# Fitting a minibinder around a tyrosine on a pectinesterase inhibitor domain

A tyrosine sits on a helix of the target, with a methionine and several acidic side chains nearby. The target is a pectinesterase inhibitor domain-containing protein from Malvaceae, and the binder has 73 residues. Every structure and outcome here is computed, and none is measured in an assay.

Target sequence: MASQSHFINVIFTILFLSINVFSPSRVSASKALIAKVCGDDAILDHDFCLKALSNAQANAAKSVNQLVDVAMKEAVAKAHTTLKIIVEMMKKPSSPATLDALKTCQNVYKNSIRSFGMISDELSEDAMSANYDVSLIGPDAETCIKALAAASVNAPEIANGNHDLQYFSSLGHGMTAKMN

Starting binder: PTDEEDEAADREDIAKQRVALQTIQADTHILEHNPNATPEERREMEEQVAEGHVIFDAGRARRRARKARKARR

Below, residues numbered above 100 belong to the target, and all others to the binder. On the binder's first helix, Gln17 rests against Met128, Leu21 rests against Tyr132, and Gln25 hydrogen-bonds to His173. On the second, His53 meets Tyr132, and Phe56 lies against both Tyr132 and Met128. Salt bridges join Arg60 to Glu122 and Asp133, Arg63 to Asp126, Arg64 to Glu122, and Lys67 to Glu125.

Each variant is built on the running best, initially this starting design, and replaces it only by ranking higher.

## The acidic patch and the first helix

Is changing glutamine 17 to arginine, arginine 18 to lysine and arginine 64 to lysine an upgrade? No, it is a predicted downgrade. Arg17 keeps the contact with Met128 and adds a salt bridge to Asp126 and a hydrogen bond to Ser129, while position 18 stays marginal. But Lys64, despite its positive charge, loses Glu122, which may outweigh those gains.

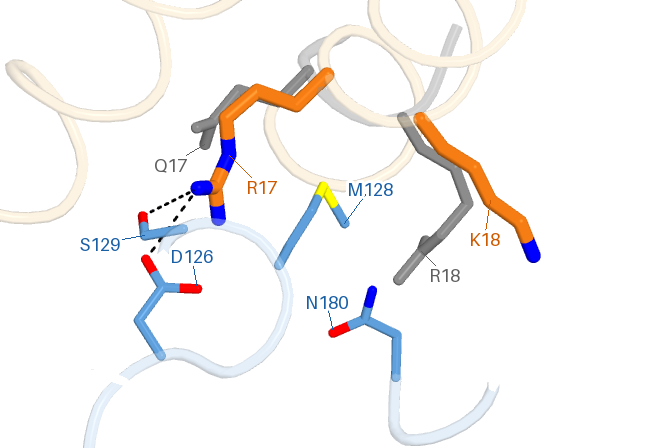
Glutamine 17 to arginine and arginine 18 to lysine near Asp126, Met128 and Ser129, with old side chains gray, new ones orange and target residues blue. Dashes in these pictures mark polar contacts in a single prediction; some don't hold up in repeat predictions, and the text doesn't count them.

Could changing arginine 63 to tyrosine and arginine 64 to leucine boost binding? No, predicted binding falls sharply, and the binder finds no reliable placement. Neither neutral side chain can form a salt bridge with Asp126 or Glu122, a plausible cause.

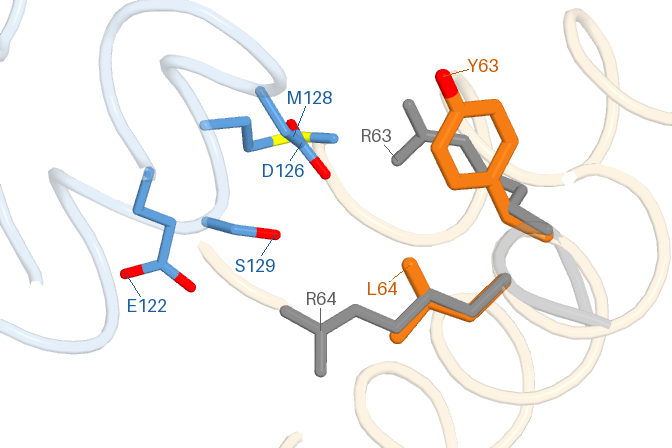
Arginine 63 to tyrosine and arginine 64 to leucine, laid onto the earlier pose near Glu122 and Asp126.

Does changing glutamine 25 to asparagine and aspartate 27 to tyrosine give better affinity than the running best has? Yes, predicted affinity is better, and both changes carry forward. The shorter Asn25 gives up the hydrogen bond and only grazes His173, and position 27 has no lasting target contact before or after. The contacts do not explain the gain.

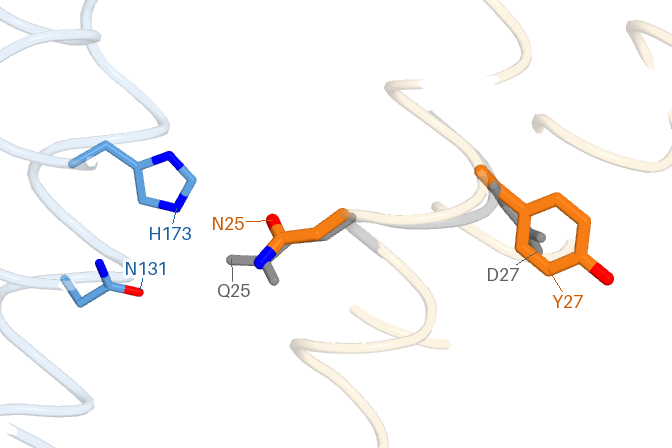
Glutamine 25 to asparagine and aspartate 27 to tyrosine, with Asn131 and His173.

Is changing glutamate 32 to lysine and alanine 61 to serine an upgrade? No, it is predicted to be more of a sidegrade, so the running best stays. Neither position engages the target in either form, which fits the level result.

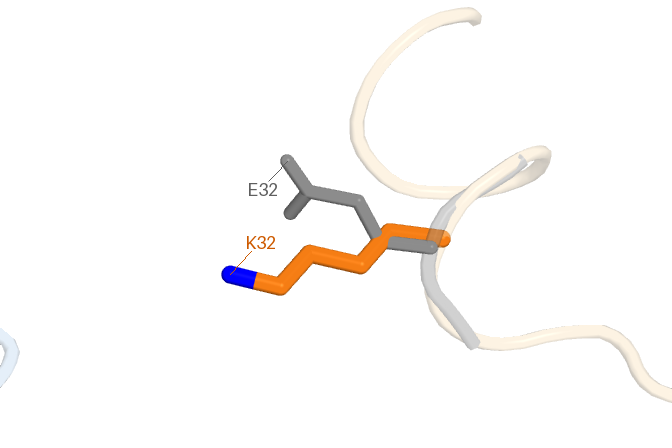
Glutamate 32 to lysine, with no target residue near enough to draw.

## The hydrophobic patch and the arginines beside it

Could changing phenylalanine 56 to leucine and arginine 63 to asparagine strengthen binding? No, binding is expected to be much weaker, and the model cannot settle on a pose. Leucine offers Met128 and Tyr132 less surface than the ring does, and asparagine has no charge for Asp126. Either loss could be responsible.

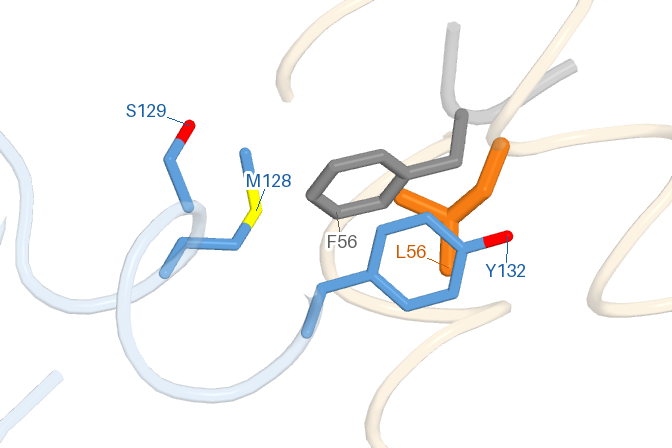
Phenylalanine 56 to leucine beside Met128, Ser129 and Tyr132.

Does changing isoleucine 14 to asparagine, arginine 18 to methionine and arginine 60 to leucine improve affinity? No, predicted affinity is far poorer, with no dependable pose. Ile14 and Arg18 only brush the target in the running best, whereas Arg60 pairs with Glu122 and Asp133 and also leans on Tyr132. That makes its loss the leading suspect.

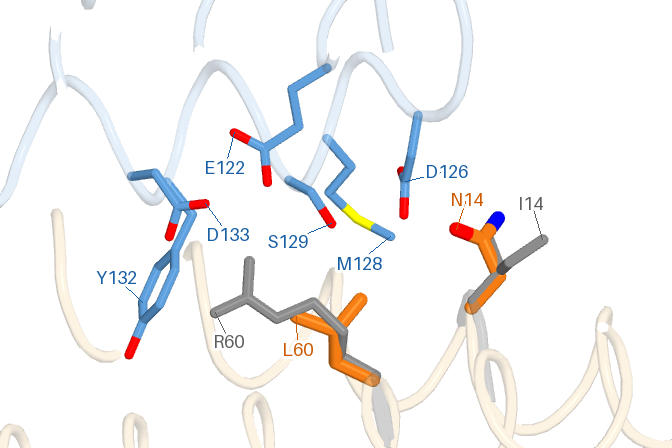
Arginine 60 to leucine and isoleucine 14 to asparagine, laid onto the earlier pose near Glu122, Met128, Tyr132 and Asp133.

Is changing isoleucine 14 to tryptophan, arginine 18 to glutamine and phenylalanine 56 to aspartate an upgrade? No, it is a large predicted downgrade, and the binder's placement is uncertain. Aspartate would put a negative charge where a ring covers Met128 and Tyr132, and burying charge is costly. The bulky tryptophan near Met128 might also interfere.

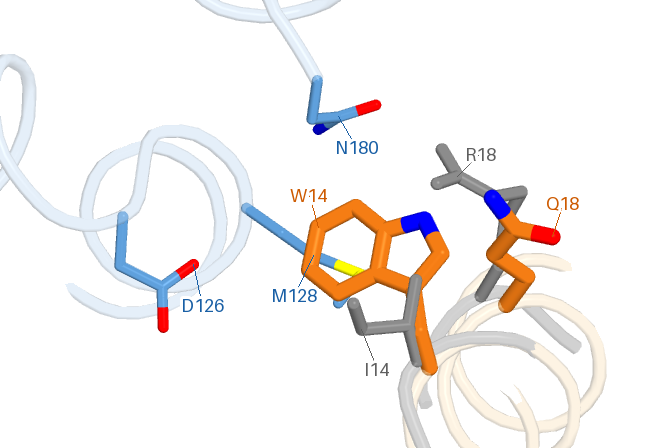
Arginine 18 to glutamine and isoleucine 14 to tryptophan, laid onto the earlier pose near Asp126, Met128 and Asn180.

Could changing leucine 21 to arginine and arginine 63 to histidine boost binding? No, it is predicted to reduce binding greatly, and no convincing complex emerges. A charged group replaces the leucine against Tyr132, while the shorter, mostly neutral histidine is probably a poor partner for Asp126.

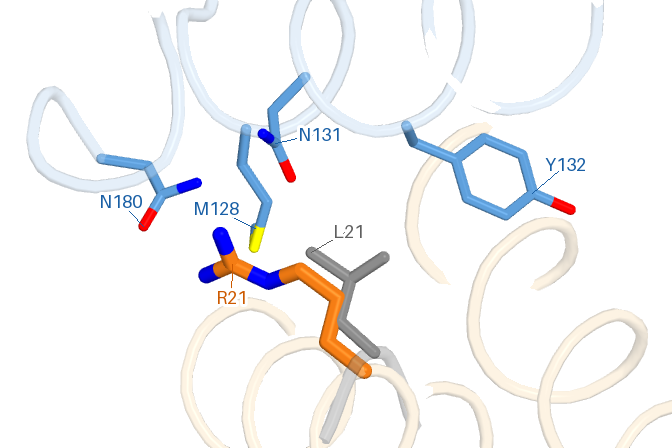
Leucine 21 to arginine, laid onto the earlier pose near Met128, Asn131 and Tyr132.

Does changing arginine 63 to alanine and arginine 64 to methionine give better affinity? No, computed affinity is much poorer. Both positions let go of the target, losing their bridges to Asp126 and Glu122. Ile24 now meets Tyr132 and Asn25 hydrogen-bonds to His173, but these apparently cannot compensate.

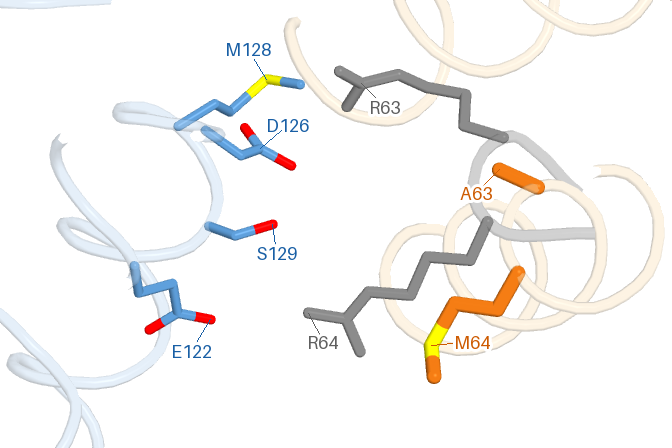
Arginine 63 to alanine and arginine 64 to methionine near Glu122 and Asp126.

Is changing phenylalanine 56 to isoleucine and arginine 60 to valine an upgrade? No, the prediction is a steep downgrade without a trustworthy pose. Both original side chains lie against Tyr132. Their smaller replacements probably cover it less well, and valine offers nothing to Glu122 or Asp133.

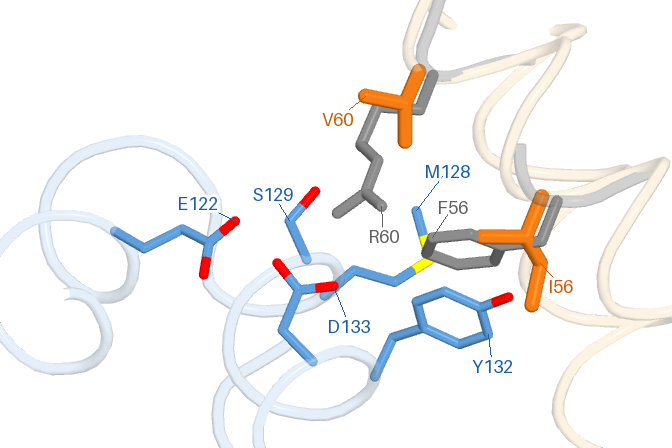
Phenylalanine 56 to isoleucine and arginine 60 to valine, laid onto the earlier pose near Glu122, Met128, Tyr132 and Asp133.

## Both binder helices around Tyr132

Could changing arginine 18 to threonine, leucine 21 to phenylalanine and arginine 60 to glutamine tighten binding? No, it is expected to weaken binding. Thr18 stays peripheral, and Phe21 spreads over Met128, Asn131 and Tyr132, though Gln17 leaves Met128. Gln60 trades salt bridges and contact with Tyr132 for hydrogen bonds to Ser129 and Asp133. Arg64 picks up Asp133, yet neutral bonds at 60 seem an incomplete substitute.

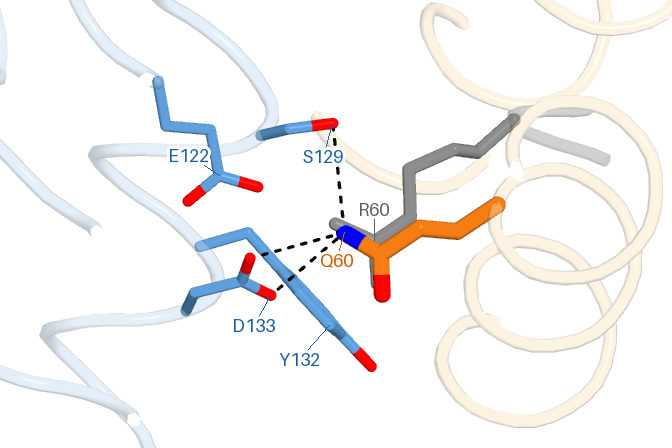
Arginine 60 to glutamine among Glu122, Ser129, Tyr132 and Asp133.

Does changing asparagine 25 to serine, arginine 63 to methionine and arginine 64 to glutamine beat the running best for affinity? No, predicted affinity is poorer. The binder sits differently, with Ser25 grazing Asn111, Met63 against Asp121 and Gln64 holding nothing steadily. The lost bridges to Asp126 and Glu122 may help fix the original orientation.

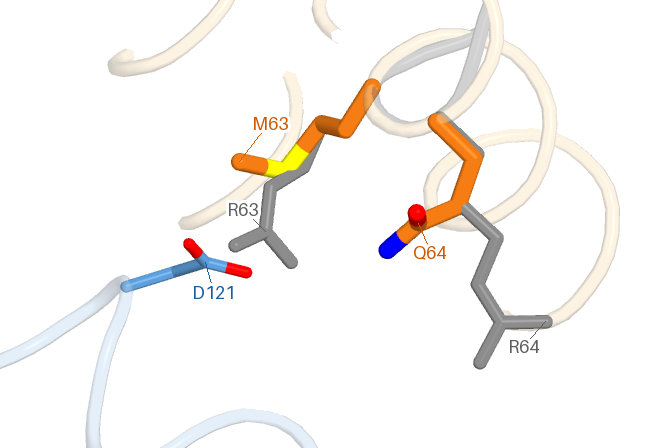
Arginine 63 to methionine and arginine 64 to glutamine near Asp121, with the old binder laid onto the new pose.

Is changing glutamine 17 to phenylalanine, arginine 18 to serine and arginine 60 to glutamine an upgrade? No, it is a severe predicted downgrade, and the pose is unresolved. Position 60 again lacks a charge for Glu122 and Asp133. The earlier Gln60 variant keeps a pose, so the accompanying changes probably matter too, perhaps through a ring crowding Met128.

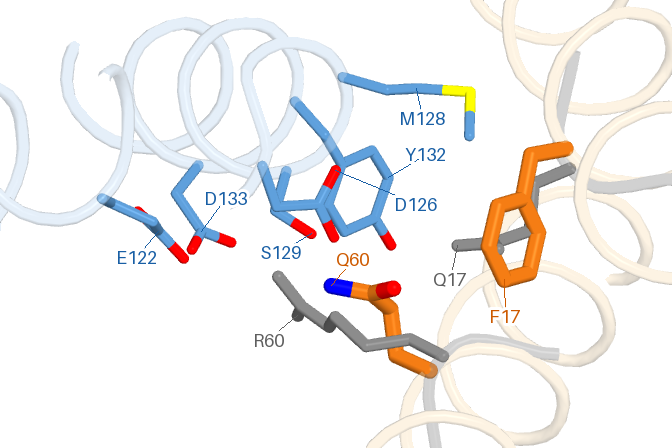
Arginine 60 to glutamine and glutamine 17 to phenylalanine, laid onto the earlier pose near Glu122, Met128, Tyr132 and Asp133.

Could changing threonine 23 to isoleucine, glutamate 32 to lysine and aspartate 57 to arginine boost binding? Yes, it is predicted to, and all three changes carry forward. Asp57 hydrogen-bonds to Tyr132 in the previous design; Arg57 does so too and also lies against that residue. Extra positive charge may suit this acidic site as well. Positions 23 and 32 make no steady target contact, so Arg57 is a plausible contributor, but no variant tests it alone.

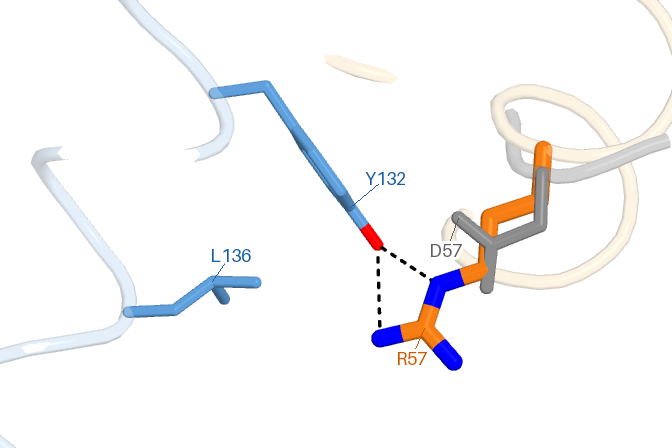
Aspartate 57 to arginine beside Tyr132 and Leu136.

Does changing glutamine 17 to leucine and asparagine 25 back to glutamine give better affinity? No, modelled affinity is far poorer. Leu17 rests on Met128 as the glutamine does, and position 25 still only skims His173. The contacts leave this drop unexplained.

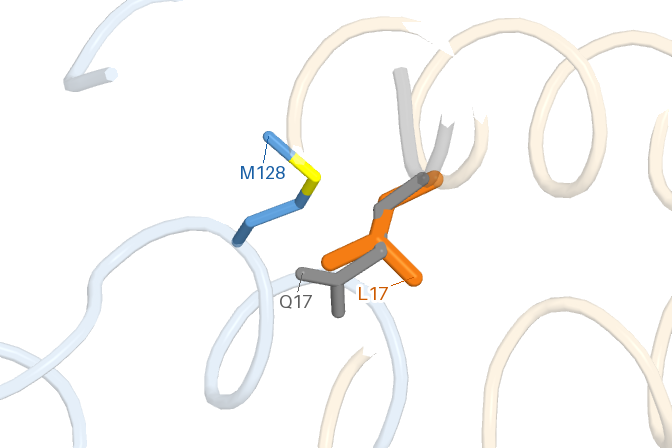
Glutamine 17 to leucine beside Met128.

Is changing arginine 60 to glutamate and arginine 64 to tyrosine an upgrade? No, it is a major predicted downgrade. Glu60 puts a negative charge close to Glu122 and Asp133, likely turning attraction into repulsion, and Tyr64 loses the hold on Glu122.

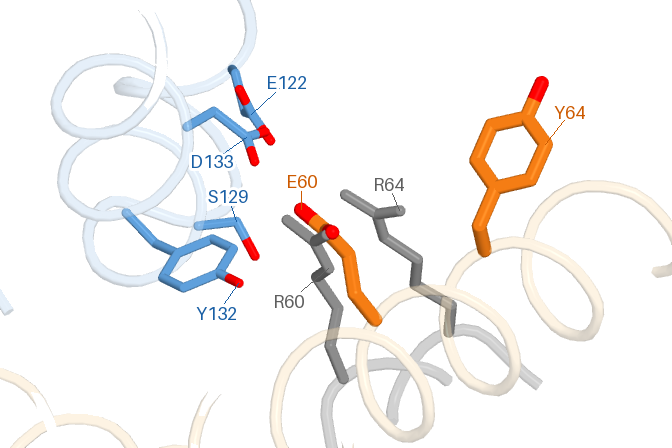
Arginine 60 to glutamate and arginine 64 to tyrosine near Glu122, Tyr132 and Asp133.

## The resulting complex

The overall best design carries Ile23, Asn25, Tyr27, Lys32 and Arg57. It ranks far above the start, and its predicted interface is confident.

Final binder: PTDEEDEAADREDIAKQRVALQIINAYTHILKHNPNATPEERREMEEQVAEGHVIFRAGRARRRARKARKARR

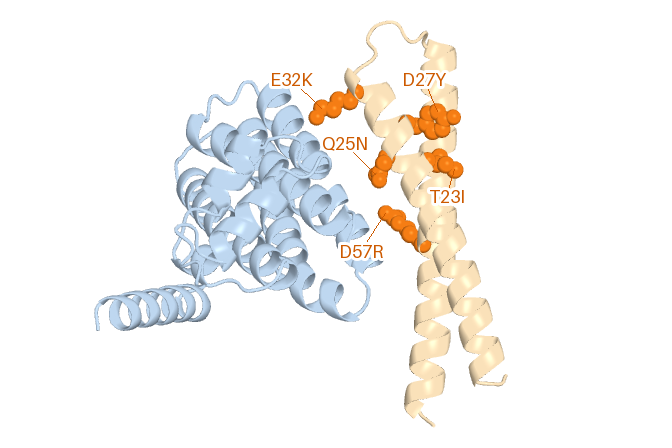
The whole final complex, with the target pale blue, the binder pale orange and the side chains that differ from the start as orange spheres.

## What this target wants

The predictions favor close cover over the target's Met128 and Tyr132. Binder residues Ile14 and Gln17 meet the methionine, and nonpolar Leu21 and aromatic Phe56 span both. His53 and Arg57 each combine a hydrogen bond to the tyrosine with contact against it.

Beside that patch, the predictions favor long, positive side chains: Arg60 for Glu122 and Asp133, Arg63 for Asp126, Arg64 for Glu122, and Lys67, never varied, for Glu125. A hydrogen bond to His173 appears dispensable.

They disfavor neutral replacements for those three arginines, lysine at 64, an acid at 60, charge at 21 or 56, a smaller side chain at 56, and replacing Gln17. Because every variant combines changes, these preferences are inferences from the overall pattern.